The target is the tRNA (cytidine/uridine-2'-O-)-methyltransferase TrmJ from Pseudomonadota.

Target sequence: MHIAIILVETQMGENIGASARCMKNFGISDLRIVNPRDGWPNPKAENMSVGAIDIIQNAKLFGCIKSAIADLEYVYAATAAPRDMNKEYVLSKDLPDELKTKNKVGIMFGRENSGLNNEEISQAHKIVTIDTVKNFSSLNIAHSVAVIAYDIFQSHNQIRDDLASKQQLAENIELQYFYDHLFEALEGKNFFRMQEKKILMSQKIRNIFGRIDNLSKSELQILRGIITVLTKDKPNHPVK

Starting minibinder: MRLSPADPRERSAVRLAAQEEMAELLGVSLQEFIKLGFRYFRRVGGPERYQRILLEFFDLSPADRRAAAERIERIAA

In silico complex, binder last:
Amino acid sequence: MHIAIILVETQMGENIGASARCMKNFGISDLRIVNPRDGWPNPKAENMSVGAIDIIQNAKLFGCIKSAIADLEYVYAATAAPRDMNKEYVLSKDLPDELKTKNKVGIMFGRENSGLNNEEISQAHKIVTIDTVKNFSSLNIAHSVAVIAYDIFQSHNQIRDDLASKQQLAENIELQYFYDHLFEALEGKNFFRMQEKKILMSQKIRNIFGRIDNLSKSELQILRGIITVLTKDKPNHPVK
Amino acid sequence: MRLSPADPRERSAVRLAAQEEMAELLGVSLQEFIKLGFRYFRRVGGPERYQRILLEFFDLSPADRRAAAERIERIAA
Repeated sequence: MHIAIILVETQMGENIGASARCMKNFGISDLRIVNPRDGWPNPKAENMSVGAIDIIQNAKLFGCIKSAIADLEYVYAATAAPRDMNKEYVLSKDLPDELKTKNKVGIMFGRENSGLNNEEISQAHKIVTIDTVKNFSSLNIAHSVAVIAYDIFQSHNQIRDDLASKQQLAENIELQYFYDHLFEALEGKNFFRMQEKKILMSQKIRNIFGRIDNLSKSELQILRGIITVLTKDKPNHPVK
Repeated sequence: MRLSPADPRERSAVRLAAQEEMAELLGVSLQEFIKLGFRYFRRVGGPERYQRILLEFFDLSPADRRAAAERIERIAA
């Protein structure tokens, strides 16, 4: 799936640059610019883009919406409020489900102070709306881009996989070594008075530690270190 | 003598048309020419000279149009 962000007659270069930063945060690189008020290239857009300067330098300049969307298969118009245009609506949060069946997609954003006009909206297939409080619904264009880009990004489910893979999780063999260490230490302290109590209590202990989700190698080393310290500080001499 | 348009949308159309023709004269794509524009105004210290060149481009003779495009390419190098 390919996503293009299309900025129509944007007035401030700074907002174009800020939009590019938001796009890069969420893995969108195709920026299309239609009749920007101050022309293109624009040094304010470049300066505001910071680490997303590649998106600004590769942005495509167009004289009209028709040419800007010519290669796209489905186009959304982003608007703050519903229009009576006999056109279907989708909420930004529902874009992941919407986009499952689409391939080359564009999302248009209008002027900072007036948004898209009705002719510009008529060139889109569907309207996308960011759900806001009812009495304060307009957003800065870069913030609108960020919300929509974030919602699209949610379809990738990638943040959970990345977080899970960053921990070095304990292998089952390492957990078994921990139990061997623990039970040996407990045996040495006469924690198990009888063999049948040892079996039952060991099962209960395994159940306690087995409930720790995503136990890491480093956490196991901490636990083994605790056992070592507790068994290492024995009295100097036998009790009488 | 042609005057610069007062309407921002008309100015944007004139600038784009100039960029398209200069790109053609240099044998490069519009996108490549726009990258030259980013380098150009960094070298000359701002966008004002670049914008003036674009808005006045069609007032030039055909020979002077090629010279203007080549000057932008040379300075942006």

All structures and binding outcomes here came from computational prediction, and none were measured.

Once leucine 16 to tryptophan and phenylalanine 41 to methionine were introduced, predicted binding became far weaker. The binder's Leu16 had rested against target Leu61, and its Phe41 against target Pro41 and Pro43. The mutant could not be placed reliably, so neither mutation could be singled out, and the starting design remained the incumbent.

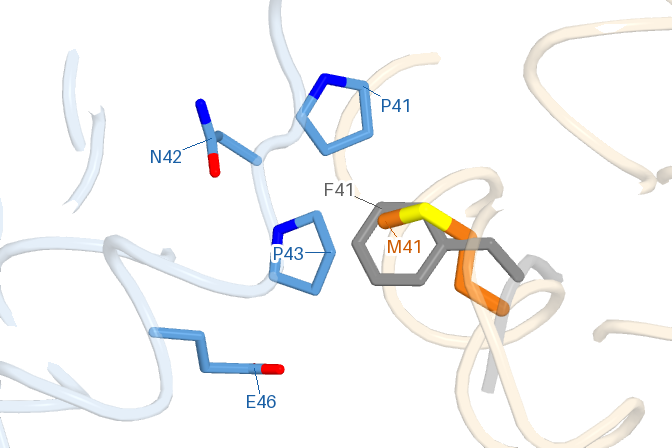
Phenylalanine 41 to methionine near target Pro41 and Pro43, with the old side chain gray, the new one orange and target residues blue. Here and below, any dashes link polar atoms that lie close in one sampled model; the text counts only contacts that most of the models share.

Upon mutating serine 12 to threonine, glutamine 31 to tyrosine and arginine 42 to threonine, the complex was predicted to form far less readily. The binder gave up Gln31, which had hydrogen bonded to the backbone of target Asn58, and Arg42, which had made a salt bridge with target Glu46. Either loss may have mattered, but there was no dependable structure to inspect.

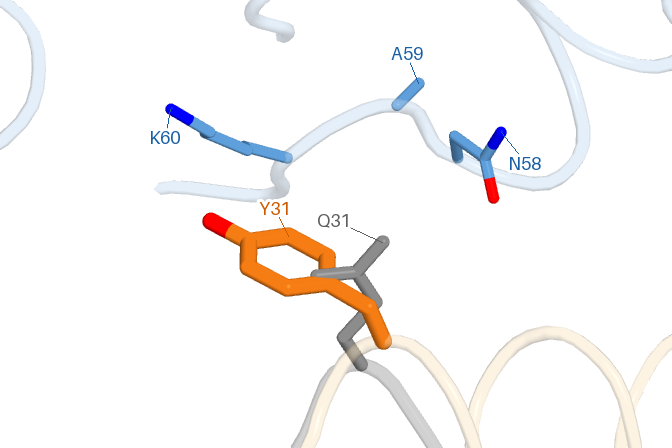
Glutamine 31 to tyrosine beside target Asn58, Ala59 and Lys60.

Grafting lysine 35 to arginine and phenylalanine 41 to tyrosine onto the incumbent left its modelled grip about the same. The arginine preserved a hydrogen bond to target Asn58, while the tyrosine kept the proline contacts and added a hydrogen bond to the backbone of target Pro41. That brought no evident benefit, and neither mutation was kept.

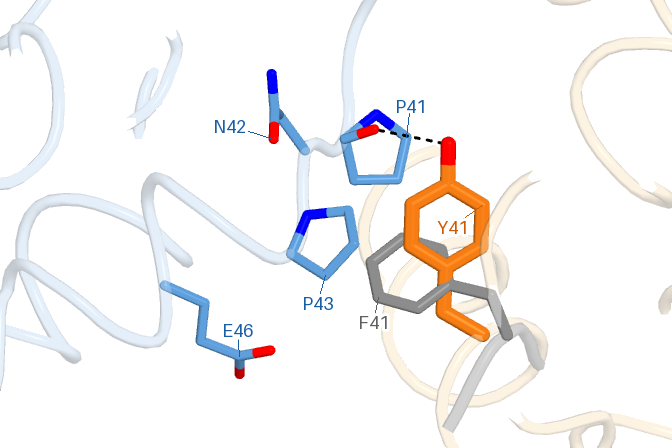
Phenylalanine 41 to tyrosine beside target Pro41, Asn42 and Pro43.

The binder with phenylalanine 38 to tryptophan was expected to bind more avidly than the incumbent, and replaced it. From the second helix, the phenylalanine had touched target Trp40, Pro41, Glu46 and Ile56. The larger indole also reached target Asn42 and Gln57, probably filling this patch better. Meanwhile, binder Gln31 moved from target Asn58 to lie against Lys60 and bond with the Leu61 backbone, and binder Lys35 lost its hydrogen bond.

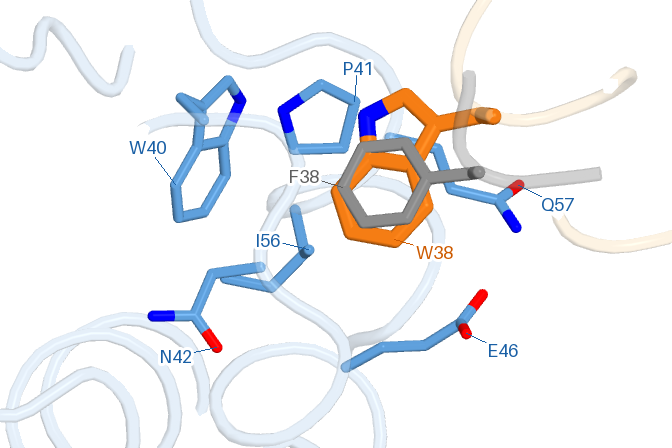
Phenylalanine 38 to tryptophan among target Trp40, Pro41, Glu46 and Ile56.

Next came tryptophan 38 to arginine. Relative to the incumbent, computed affinity was sharply lowered. The arginine made a salt bridge with target Glu46 and a hydrogen bond to the Ile56 backbone, but no longer covered target Trp40 or Asn42, and binder Tyr50 came off target Pro41. Polar bonds apparently could not replace a broad aromatic face.

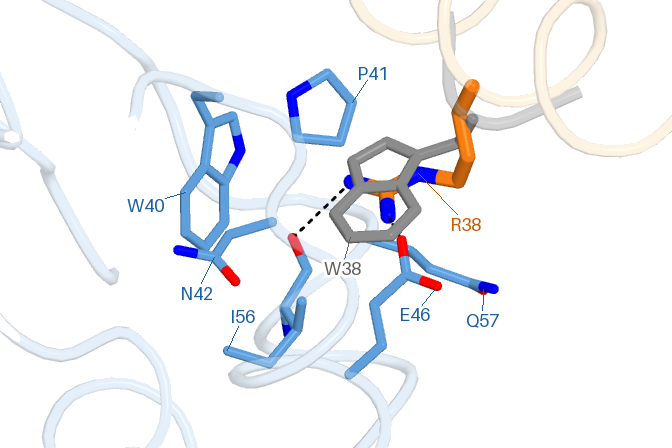
Tryptophan 38 to arginine among target Trp40, Glu46, Ile56 and Gln57.

The leucine 30 to tyrosine mutant's predicted affinity was lower than the incumbent's. Binder Leu30, on the second helix, had only grazed target Leu61, whereas the tyrosine sat against it, and the first helix gained contacts with target Asn35. These gains did not explain the decline.

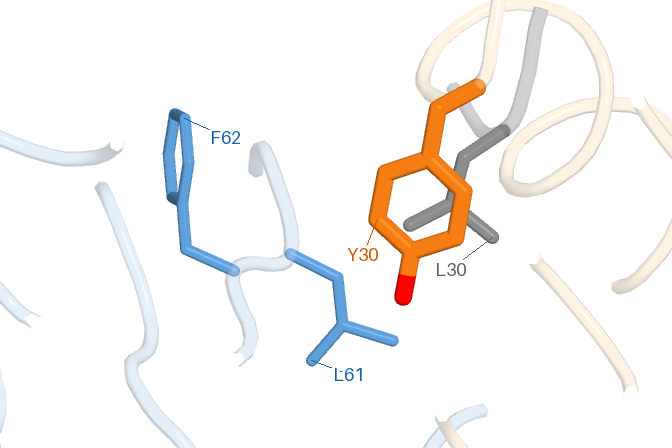
Leucine 30 to tyrosine near target Leu61 and Phe62.

Once serine 12 to asparagine, glycine 37 to alanine and proline 47 to alanine were introduced, the design became a tighter predicted binder, and all three were carried forward. Binder Ala37 settled against target Pro41, which the glycine had scarcely reached. Binder Asn12 kept a hydrogen bond to the backbone of target Pro36, and binder Ala47 stayed on target Pro43. The added methyl at 37 plausibly helped both packing and helix stability, but it was not tested alone.

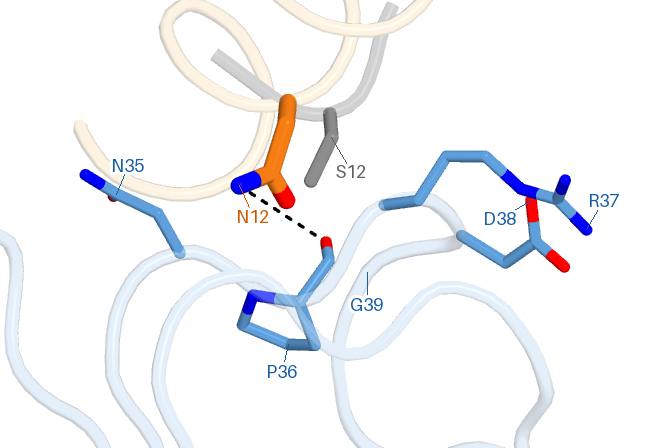
Serine 12 to asparagine along the target loop from Asn35 to Gly39.

Upon mutating arginine 9 to asparagine, asparagine 12 to histidine and leucine 30 to phenylalanine, the complex was expected to form less readily. Binder position 9 traded a salt bridge with target Glu9 for a hydrogen bond to target Arg37, also removing a like charge near target Arg111. The histidine leaned on target Pro36 and Arg37, and the phenylalanine on target Leu61. The lost salt bridge was one suspect, as was another aromatic ring at 30.

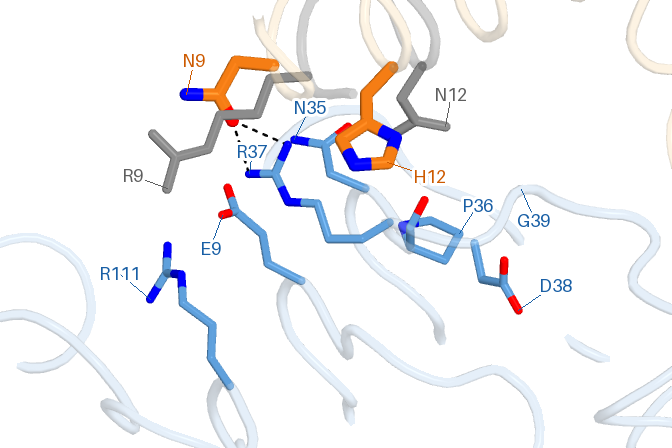
Asparagine 12 to histidine and arginine 9 to asparagine near target Glu9, Pro36, Arg37 and Arg111.

Grafting glutamine 31 to leucine, isoleucine 34 to tyrosine and arginine 42 to lysine onto the incumbent greatly loosened its modelled grip. The tyrosine added contact with target Trp40, but the leucine side chain could not hydrogen bond to the backbone of target Leu61. The lysine, although still positive, did not hold the salt bridge with target Glu46. Those polar losses may have outweighed the extra packing.

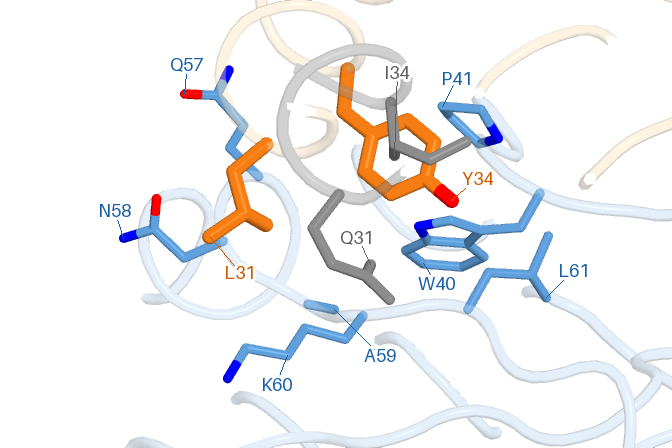
Isoleucine 34 to tyrosine and glutamine 31 to leucine near target Trp40, Asn58, Lys60 and Leu61.

The binder with glutamine 31 to serine was predicted to bind less avidly than the incumbent. The serine hardly reached target Lys60 and made no bond to the backbone of target Leu61, a residue that binder Ile34 also stopped touching. Polarity alone seemed insufficient here without glutamine's length.

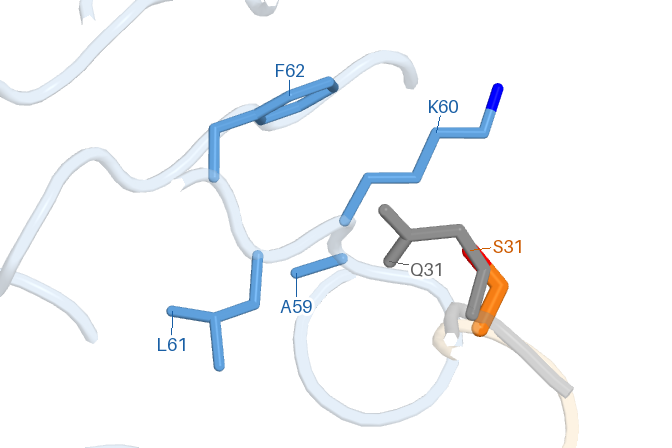
Glutamine 31 to serine beside target Lys60 and Leu61.

With alanine 47 to glutamate, computed affinity was neither appreciably raised nor lowered, and the incumbent stayed. Both side chains met target Pro43 from the binder's third helix. Presumably the glutamate's nonpolar stem supplied that contact as well as a methyl did.

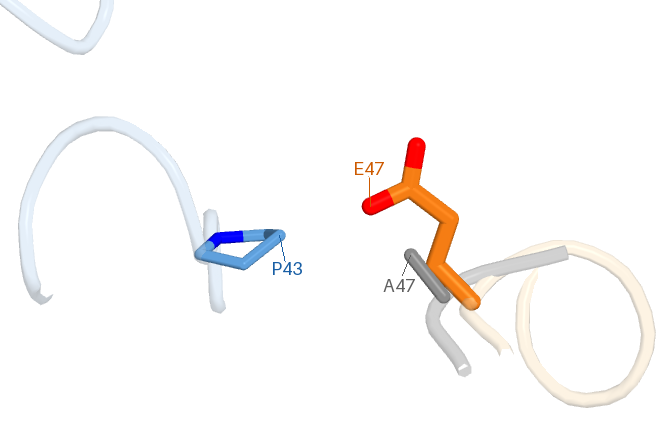
Alanine 47 to glutamate next to target Pro43.

The glutamine 19 to isoleucine mutant's modelled affinity came out below the incumbent's. Binder Gln19, on the first helix, had hydrogen bonded to the backbone of target Trp40. The isoleucine lacked a polar group and only brushed target Trp40 and Leu61, so it appeared to give up the bond for little packing of its own.

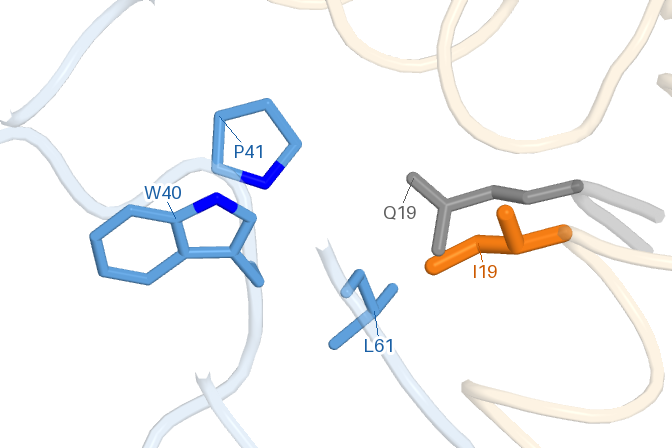
Glutamine 19 to isoleucine near target Trp40, Pro41 and Leu61.

Once glutamine 19 to leucine and alanine 37 to glycine were introduced, the design became a much weaker predicted binder. The bond to target Trp40 disappeared again, and both Gly37 and Ile34 of the binder lacked firm contact with target Pro41. The steeper fall was consistent with a useful methyl at 37, though leucine and isoleucine at 19 need not have cost the same.

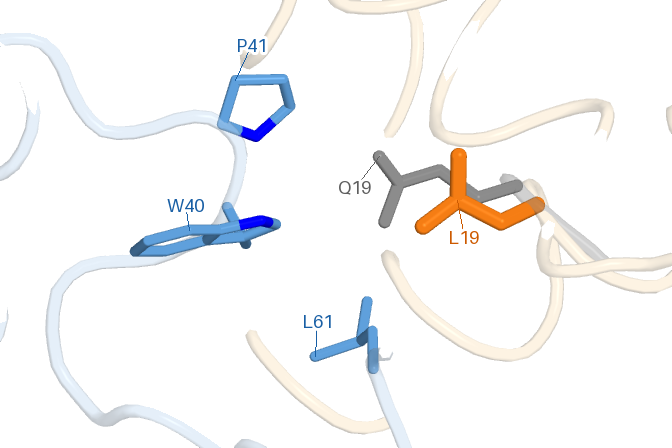
Glutamine 19 to leucine near target Trp40, Pro41 and Leu61.

Upon mutating phenylalanine 41 to valine and glutamate 48 to aspartate, the complex was predicted to form more readily, and this mutant became the incumbent. The phenylalanine had lain against target Pro43, which the valine only skimmed, and neither residue at binder position 48 engaged the target consistently. Binder Trp38 now reached Pro43, perhaps because its smaller neighbour left room, but neither mutation was isolated. The gain came even though binder Gln19 lost its hydrogen bond.

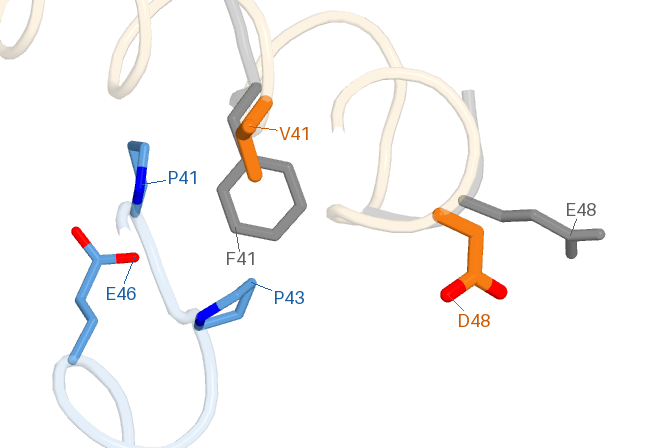
Phenylalanine 41 to valine and glutamate 48 to aspartate, with target Pro41, Pro43 and Glu46.

Grafting asparagine 12 to serine, alanine 37 to glycine and alanine 47 to proline onto the incumbent loosened its predicted grip severely. By now binder Asn12 was bonding to target Asn35 as well as the Pro36 backbone, and the serine kept only the latter. The glycine largely lost target Pro41, while the proline still met target Pro43. Undoing the earlier trio supported its value as a group without showing which member mattered most.

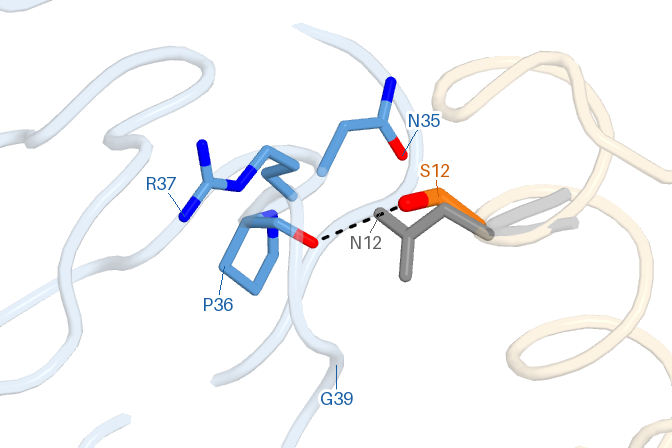
Asparagine 12 to serine beside target Asn35 and Pro36.

The binder with leucine 16 to tyrosine, glutamine 31 to arginine and alanine 37 to glutamate was expected to bind less avidly than the incumbent. The tyrosine extended from target Leu61 to Phe62 and Gly63, and the glutamate still touched target Pro41. The arginine, however, lost the bond to the backbone of target Leu61 and put a positive charge near target Lys60, a plausible but unproven cause.

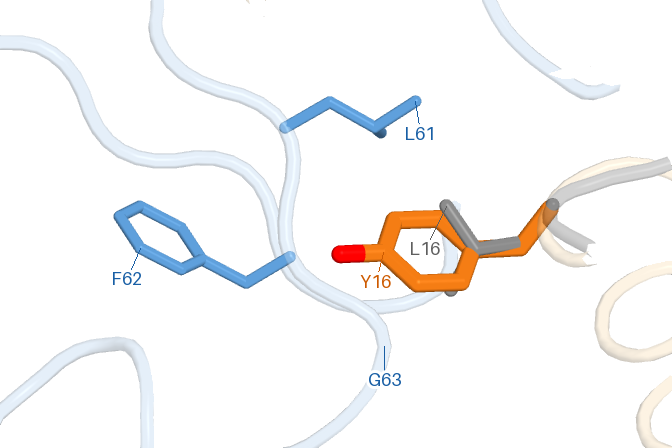
Leucine 16 to tyrosine beside target Leu61, Phe62 and Gly63.

The best design overall carried serine 12 to asparagine, glycine 37 to alanine, phenylalanine 38 to tryptophan, phenylalanine 41 to valine, proline 47 to alanine and glutamate 48 to aspartate. It was predicted to bind far better than the start, with a confidently modelled interface.

Final sequence: MRLSPADPRERNAVRLAAQEEMAELLGVSLQEFIKLAWRYVRRVGGADRYQRILLEFFDLSPADRRAAAERIERIAA

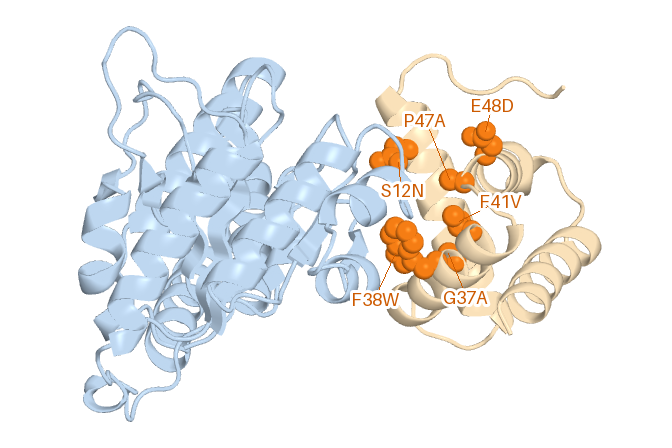
The final complex, with the target pale blue, the binder pale orange and side chains that differ from the start as orange spheres.

The predictions favored a binder that covered the target's Trp40 to Pro43 stretch with nonpolar surface. Tryptophan at binder position 38 was central, and was the only improvement traced to a single mutation. Around it, binder Ala37 and Tyr50 met target Pro41, position 47 accepted alanine or glutamate against target Pro43, and position 41 did not need a ring. Binder Leu16 and Ile34 covered target Leu61.

The favored polar contacts ran from binder Gln31 to the backbone of target Leu61, from binder Asn12 to target Asn35 and Pro36, and from binder Arg9 and Arg42 to target Glu9 and Glu46, respectively. Of these, only Gln31 was tested alone. Glutamine was also preferred at binder position 19, although its hydrogen bond was absent from the final model.

On the binder, the predictions argued against arginine at 38, tyrosine at 30, serine at 31 and isoleucine at 19. With less certainty, because other mutations came along, they also disfavored glycine at 37, aromatics at 16, a positive charge at 31 and replacing Arg9 or Arg42.